# Tuning a minibinder against a TauD/TfdA-like protein

The target was a TauD/TfdA-like domain-containing protein from leotiomyceta.

Target sequence: MSTTTTITAPPGPPGQPDISYVPNPEKWRARAESRIKAGGLPNKVPEGFPEQLSGNLVWEGSSVAASYNWTFVLSDGHLDEIDSAVKHFKSLNLPTGHVSVETFPLPTLHPELRRLSAELHKGHGFFVIRGLRPDEHTREENLIIYAGVSAHIAPQLGRQDHKHNGEPADVVLGHIKDLSSTQNGSIGSPAYTTDKQVFHTDSGDIVSLFALETAAAGGASKLASTWRVYNEIAKTRPDLIHTLSGTWDQEVFEKADKQWTERPLLFHFPATDSTPERVTLQYGRRYFVGYGALPRSPNVPAITEAQAEALDTLHFLGEKFCVNTNFQKGDIQYINNLAIFHARDGYTDTAEQK

Starting binder: SKKEVVREKVLQVPVSTDETSKQLMFIKLLDIIEDYKDYFDSIDEAKEFVLEVYKENGASDEDVERLREFFNNNLKRYKKFPGISDN

The two are predicted to dock like this:
Amino acid sequence: MSTTTTITAPPGPPGQPDISYVPNPEKWRARAESRIKAGGLPNKVPEGFPEQLSGNLVWEGSSVAASYNWTFVLSDGHLDEIDSAVKHFKSLNLPTGHVSVETFPLPTLHPELRRLSAELHKGHGFFVIRGLRPDEHTREENLIIYAGVSAHIAPQLGRQDHKHNGEPADVVLGHIKDLSSTQNGSIGSPAYTTDKQVFHTDSGDIVSLFALETAAAGGASKLASTWRVYNEIAKTRPDLIHTLSGTWDQEVFEKADKQWTERPLLFHFPATDSTPERVTLQYGRRYFVGYGALPRSPNVPAITEAQAEALDTLHFLGEKFCVNTNFQKGDIQYINNLAIFHARDGYTDTAEQK
Amino acid sequence: SKKEVVREKVLQVPVSTDETSKQLMFIKLLDIIEDYKDYFDSIDEAKEFVLEVYKENGASDEDVERLREFFNNNLKRYKKFPGISDN
């Protein structure tokens, strides 16, 4: 019997696996069982990839709080210093884009912010600055504070802000700060949805979020160590390291003449005399399975069953090993996007959503 | 020309001394190879062209060799897989 004319969900590409944006643990387990039963899966990680990573970037949420306090609480003296820096910057009559270490001086706080910057690159890969009072400042002043504090953490490359409707305010109002492919400090999508965001990485090297509203803060922020997830996969399913480091057809939404690009999701950087070995994950689930009512474009090649399993494995191991940072109003959270991947639970409980 | 388009894309990738930023730049350069591989006769030609332009952009010899190794390890059609053509 030929197909009926019944309208169903928009079709994906021919051969697309049964996988949706919202991960399903039963489908994940069934796919894994089927692929293991079929056999022929590599039992070692690819040549050159480590069997196991070690160091500060390896942690999990069930135990990281015992050895690492990720929260730097601002003192009253720090807050006074920040207020003085705001007044100083405003006296210069410069646009907000001119905020820098020089135009936003933090003589006492700067050494601490440099120590925290080292924590991103050489430590656990994240921290939270707590104690700002957004309601005591105008929106412009909150942008200056956010840009100014951030300049002391990442003064060269990797600090990127999202604009909303052409204004430099995308890091405010509790929206997700997204480091999209937009260069030079204009990045990301606005937090135009309060739905659950599954585990992913952004574009760029440092991701930060400033919680200006209660609805955007609280226990919704989840961070997972890429290295902890890597170690689990390398130990139990090394075939998925082959999959993650292989070629993926990542859908491109913004270019008329190109609908996908081919790239790995997992990258290995060998140790040198001066730098340790590193592993980096970069991915977004929606580029392979669609989002909401928008399926994967039928013109983009289907992903494989191995790739579908790898996406679910990343998400569910992220959930297993994540930490909840207890992200609160007045927090700025900083993440090394090359070592951490993150998710956010939905928040639909306030009139202040968005 | 086609190669000039690629040259301009590579020149837009900053040369960084910070290791985290350097990793990101290497990934961006890999993406340029993948995006423009059809502008070249082979993956090896594309790789060497990007390496040379990035060196002209100010990358150190050490970083160029690290980048070469990074490309060799991450290009699907390169050396690590039997039957991948290179010229």

All structures and binding outcomes described here were computed rather than measured.

## 1. Thr20→Asp

The short version for Thr20→Asp: likely no change in predicted binding. In the binder's second helix, Thr20 hydrogen-bonded to target His121 and rested against both it and Leu338. Aspartate kept those contacts and added a salt bridge to target Arg278. However, the binder shifted, losing the hydrogen bond from its Gln23 to target Thr280 and the contact between its Leu30 and target Phe267. Gains and losses may have cancelled, and the starting design remained the running best.

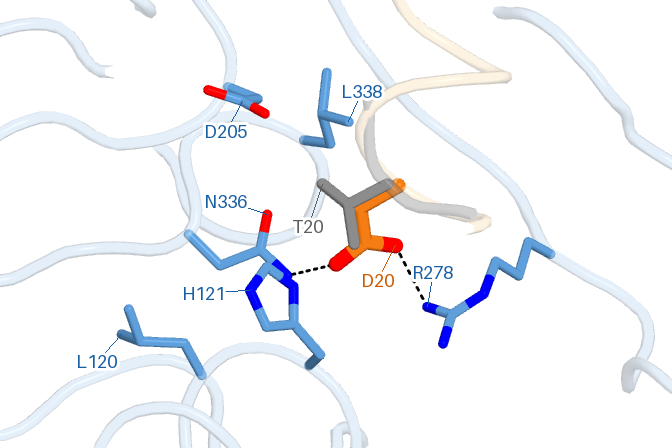
Thr20→Asp, with the old side chain in gray, the new one in orange, and target residues including His121, Arg278 and Leu338 in blue. Throughout, dashed lines are the polar contacts of just the one model drawn; the discussion ignores those that don't recur across predictions.

## 2. Gln23→Trp

For the Gln23→Trp design, the predicted strength of binding shrank sharply. Gln23, also in the second helix, lay against target Phe269 and Arg278 and hydrogen-bonded to Thr280. Tryptophan kept the packing but lost the bond, and the binder moved. Since design 1 lost the same bond without a net penalty, the likelier problem was fitting a bulky ring system into this spot.

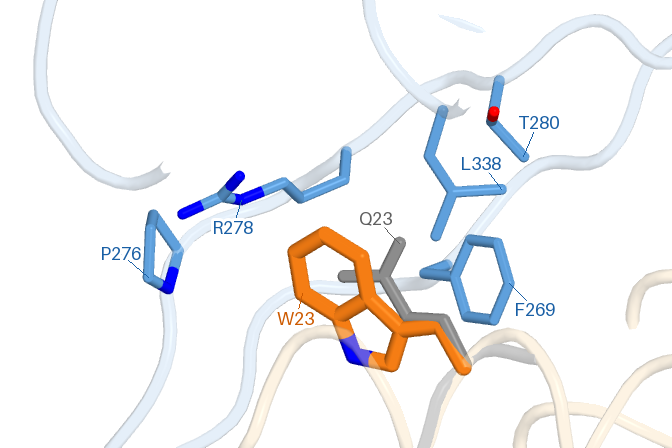
Gln23→Trp beside target Phe269, Arg278 and Thr280.

## 3. Phe70→Lys

With Phe70→Lys, recognition of the target was expected to deteriorate severely. Phe70 reached from the binder's fourth helix to target Phe267 and Phe269, forming an aromatic cluster. The lysine design could not be placed reliably on the target, so its contacts were unknown. A flexible, charged side chain was presumably a poor substitute for a ring on this greasy patch.

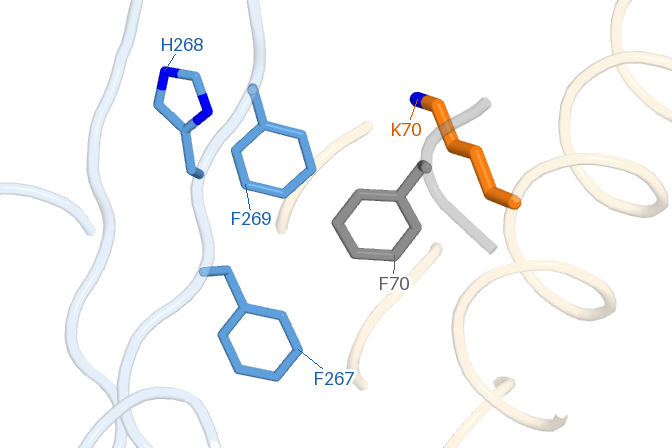
Phe70→Lys with target Phe267, His268 and Phe269.

## 4. Leu24→Ile + Lys76→Asn

The Leu24→Ile + Lys76→Asn design was predicted to associate with the target less readily than the running best. In the second helix, Leu24 sat against target loop residues Gly204 and Asp205. Isoleucine did likewise and also reached target Leu338. Position 76, in the fourth helix, had no lasting contact before or after. These contacts did not explain the decline, and neither replacement was tested alone.

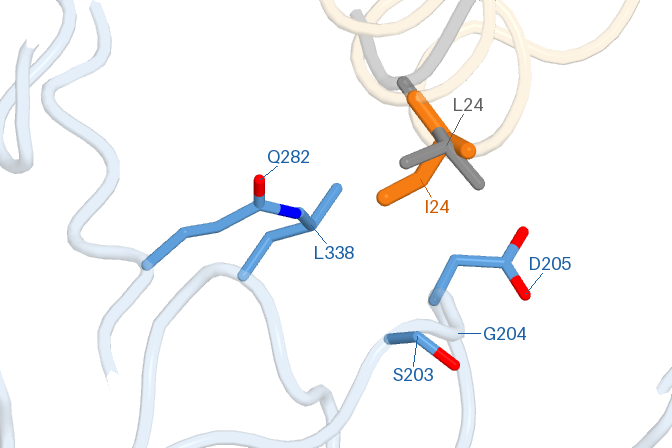
Leu24→Ile near target Gly204, Asp205 and Leu338.

## 5. Asn73→Arg + Phe81→Gln

In short, Asn73→Arg + Phe81→Gln gave better predicted binding. Asn73, in the fourth helix, had no consistent partner on the target, whereas the longer arginine just brushed target His268. Binder loop position 81 made no steady contact as either phenylalanine or glutamine. The added reach, the removal of a hydrophobic ring or the accompanying shift of the binder might have helped, but the effects could not be separated. Both replacements were carried forward in the new running best.

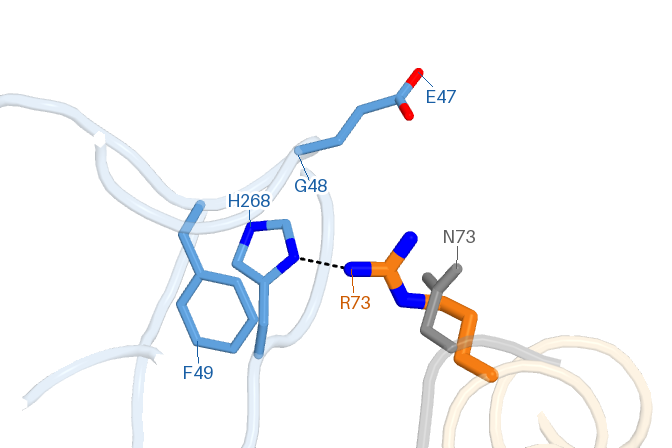
Asn73→Arg near target Glu47, Gly48, Phe49 and His268.

## 6. Ser16→Glu + Thr20→Val

For Ser16→Glu + Thr20→Val, the modelled strength of binding held about level. Binder loop residue Ser16 grazed target Gln160, and glutamate made similarly faint contact with Gly158 and Gln160. Valine, lacking threonine's hydroxyl, gave up the hydrogen bond to target His121 and leaned on Arg278 instead of His121 and Leu338. As the binder moved, its Asn74 met target Phe267 and its Asp35 lost a backbone hydrogen bond to target Lys258. The His121 bond seemed dispensable, and neither replacement was kept.

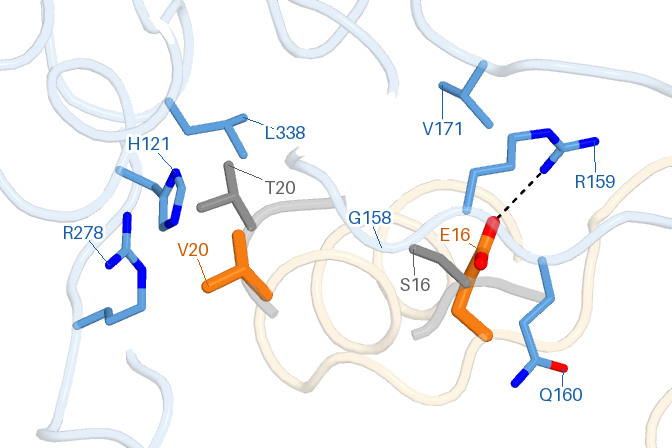
Ser16→Glu + Thr20→Val with target His121, Gly158, Gln160, Arg278 and Leu338.

## 7. Phe70→Tyr

Once Phe70→Tyr was made, predicted recognition of the target deteriorated steeply. Tyrosine still lay against target Phe267 and Phe269, and binder Glu62 even gained a hydrogen bond to target Ser274, so the contacts offered no clear cause. One possibility was the cost of burying a hydroxyl without a partner. Together with the lysine result, this suggested that position 70 needed a wholly nonpolar side chain.

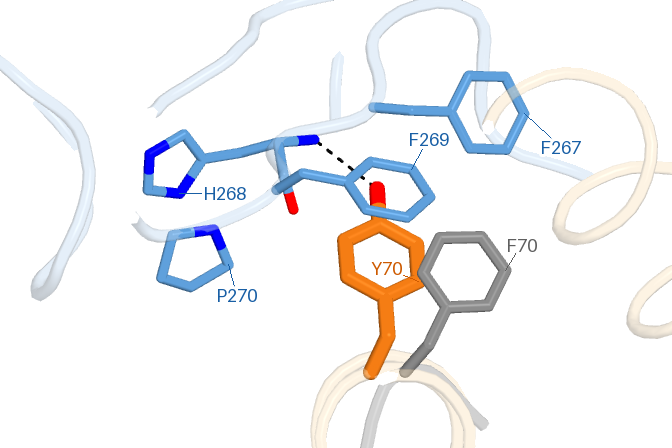
Phe70→Tyr beside target Phe267, His268, Phe269 and Pro270.

## 8. Phe26→Trp + Arg73→Lys

The Phe26→Trp + Arg73→Lys design was computed to associate about as readily as the running best. In the second helix, Phe26 had packed against target Phe269, which tryptophan only skimmed. Lys73, meanwhile, turned arginine's light touch on target His268 into a hydrogen bond.

The binder also resettled. Its Thr20 lost the bond to target His121 and the contact with Leu338, and its Ser21 lost a bond to target Asp205. Both engaged target Leu173 instead, while binder Asn74 met target Pro264. These exchanges may have balanced out, and the pair was not retained.

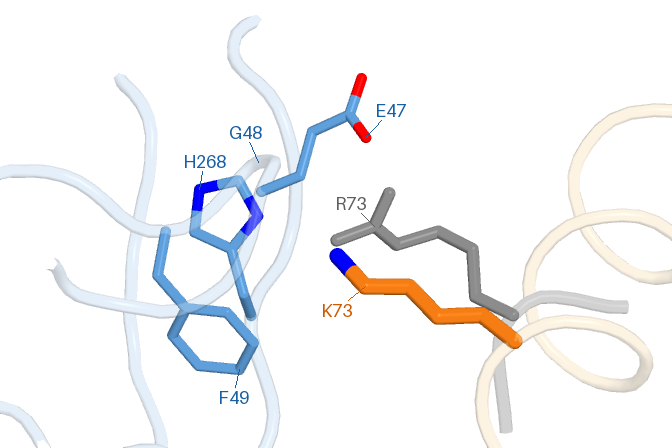
Arg73→Lys near target Glu47, Gly48, Phe49 and His268.

## 9. Lys37→Arg + Tyr78→Asp

The brief verdict on Lys37→Arg + Tyr78→Asp: predicted binding was about the same. Lys37, in the second helix, formed a salt bridge with target Glu262, and arginine preserved both the charge and the bridge. Binder loop residue Tyr78 had only glancing contact with target Thr247, so little was apparently lost when aspartate let go. The binder shifted, bringing its Asn74 against target Phe267. The running best stayed as it was.

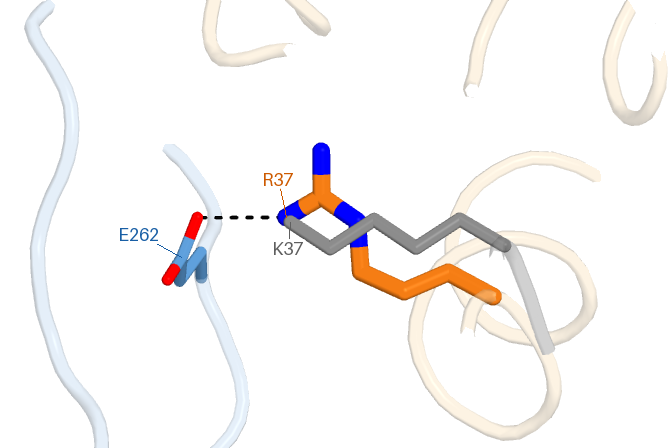
Lys37→Arg beside target Glu262.

## 10. Ile27→Lys

For the Ile27→Lys design, the computed strength of binding fell a long way. Ile27, in the second helix, nestled against target Phe267 and Phe269. Lysine touched target Phe267 and Gln282 but left Phe269, and it brought a positive charge close to target Arg263. Poorer hydrophobic packing and charge repulsion probably both contributed. In the shifted complex, binder Arg73 settled against target Gly48, Phe49 and His268, but that did not rescue the design.

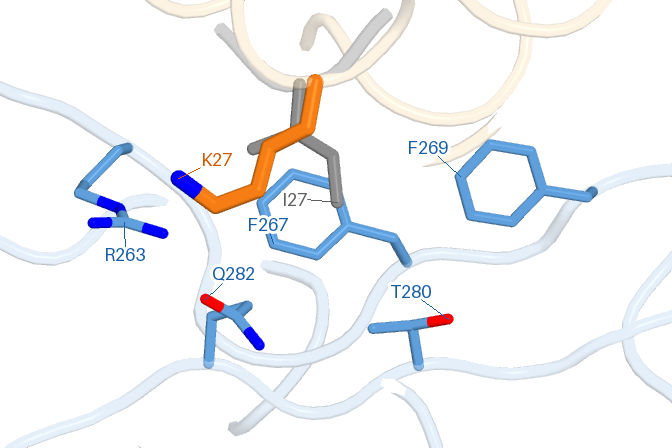
Ile27→Lys among target Arg263, Phe267, Phe269 and Gln282.

## 11. Asp61→Glu

With Asp61→Glu, recognition of the target was expected to continue essentially unaltered. Neither side chain at this fourth-helix position held on to the target, although the binder's placement changed. Lengthening an acid outside the interface seemed to matter little, and Asp61 stayed.

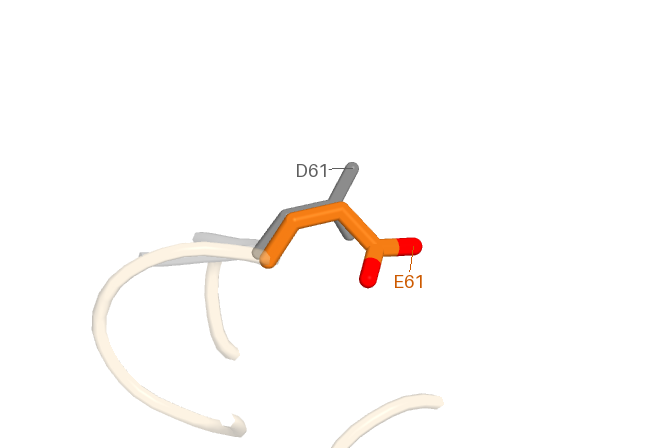
Asp61→Glu, with no target residue near enough to be drawn.

## 12. Asp31→Lys

The Asp31→Lys design was predicted to associate far less readily than the running best. Asp31, in the second helix, formed a salt bridge with target Arg263. Lysine still lay against that arginine, but now set positive charge beside positive charge. Turning attraction into repulsion was the likely cause, and a new contact between binder Tyr78 and target Pro264 did not compensate.

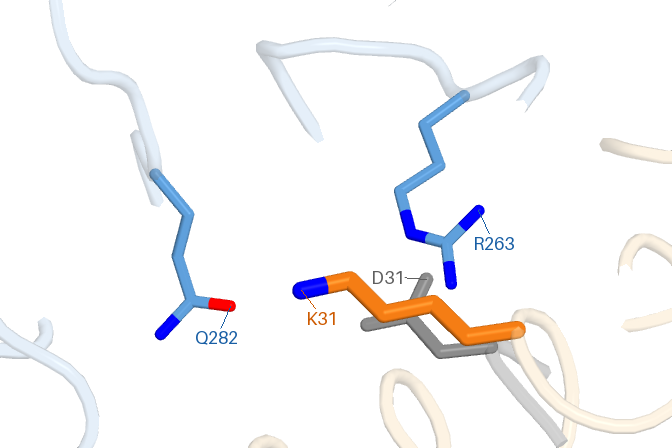
Asp31→Lys next to target Arg263 and Gln282.

## 13. Glu34→Met

The short version for Glu34→Met: better predicted binding. Glu34, in the second helix, made a backbone hydrogen bond to target Lys258 but pressed against target Glu262, another negative charge. Methionine lost the bond and kept the packing with a neutral side chain, which probably helped by relieving repulsion.

The binder shifted too. Its Leu30 met target Pro264, its Arg77 met target Phe49, and its Tyr78 hydrogen-bonded to target Glu262. In exchange, binder Thr20 lost its bond to target His121 and its contact with Leu338, and binder Ser21 lost its bond to target Asp205. Met34 joined Arg73 and Gln81 in the running best.

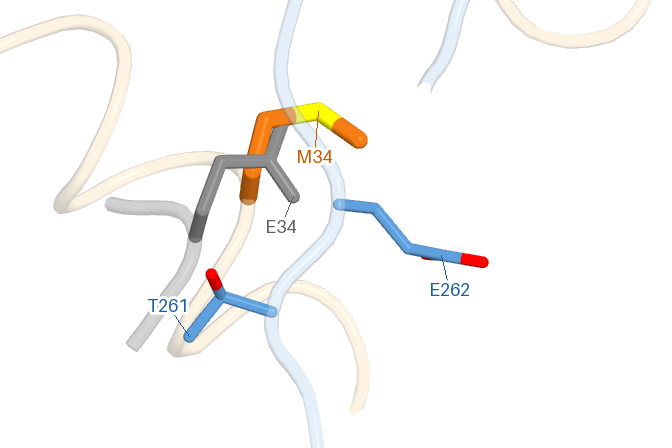
Glu34→Met beside target Thr261 and Glu262.

## 14. Val5→Lys

For the Val5→Lys design, the predicted strength of binding persisted at about the same level. Val5, in the first helix, had no stable contact with the target. With the binder repositioned, lysine just reached target Asp257, but the opposite charges formed no salt bridge. The encounter was probably too slight to matter, and the replacement was left behind.

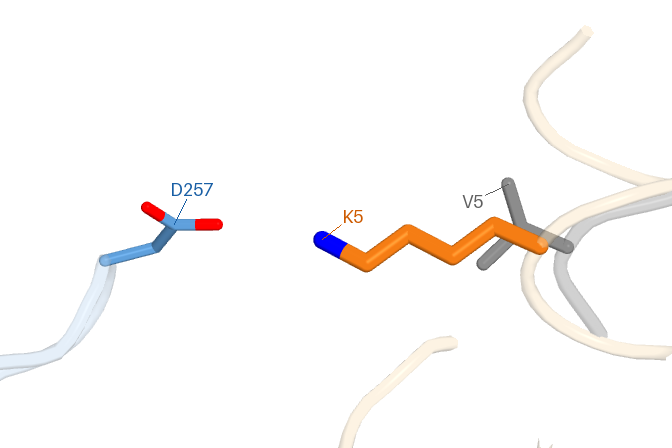
Val5→Lys near target Asp257.

## 15. Gln12→Lys + Met25→Thr

After Gln12→Lys + Met25→Thr, modelled recognition of the target continued much as before. Gln12, in the first helix, had no regular target partner, and lysine only grazed target His162. Position 25, in the second helix, made no steady contact in either form. The binder moved and its Tyr78 stopped packing against target Glu262, with no evident net cost. Neither replacement was adopted.

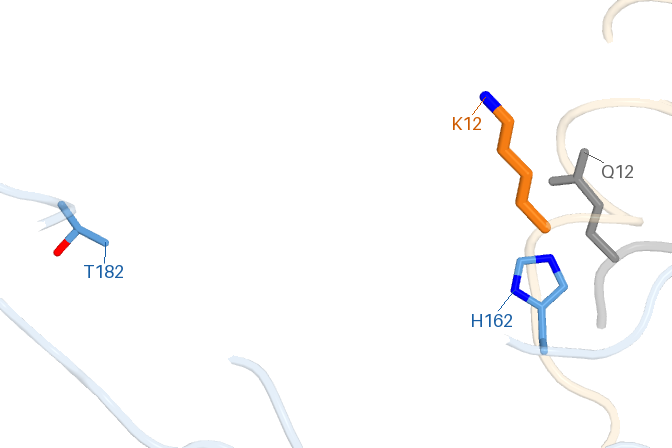
Gln12→Lys near target His162 and Thr182.

## 16. Gln12→Glu

The Gln12→Glu design was expected to associate about as readily as the running best. Glutamate brushed target His162, where glutamine had made no lasting contact, and a shift brought binder Asp18 near the like charge of target Asp205. With designs carrying either charge at position 12 faring alike, the site appeared peripheral. Gln12 was retained.

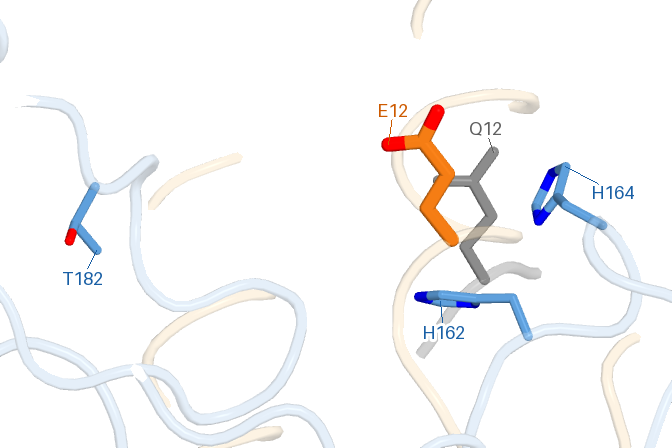
Gln12→Glu near target His162, His164 and Thr182.

## The overall best design

Design 13 was the overall best. It carried Glu34→Met + Asn73→Arg + Phe81→Gln, had a confidently modelled interface, and was predicted to bind far better than the starting design.

Final binder: SKKEVVREKVLQVPVSTDETSKQLMFIKLLDIIMDYKDYFDSIDEAKEFVLEVYKENGASDEDVERLREFFNRNLKRYKKQPGISDN

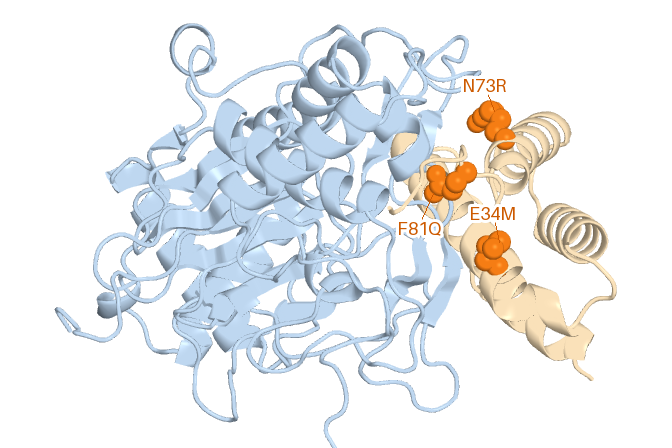
The whole final complex, with the target in pale blue, the binder in pale orange, and the side chains from Glu34→Met + Asn73→Arg + Phe81→Gln as orange spheres.

## What this target wants from a binder

The predictions favored a binder whose second and fourth helices covered target Phe267 and Phe269 with nonpolar side chains, supplied here by Phe26, Ile27 and Phe70. Beside that patch, binder position 23 suited glutamine far better than tryptophan. Binder Leu24 covered target Gly204 and Asp205, though the evidence for preferring leucine came only from a paired replacement.

They also favored matching the charges on the target strand bearing Glu262 and Arg263. On the binder, that meant an acid at position 31 and a neutral side chain such as methionine at 34, while either lysine or arginine supplied the salt bridge at 37. Arg73 and Gln81 were favored as a pair, and in the final complex Arg73 hydrogen-bonded to the backbone of target His268 and lay against Pro270. Binder positions 5, 12, 20 and 61 appeared tolerant of the replacements tried.

Above all, the predictions favored avoiding lysine at binder positions 27 and 70, even an added hydroxyl at 70, a bulky ring at 23, and a positive charge facing target Arg263.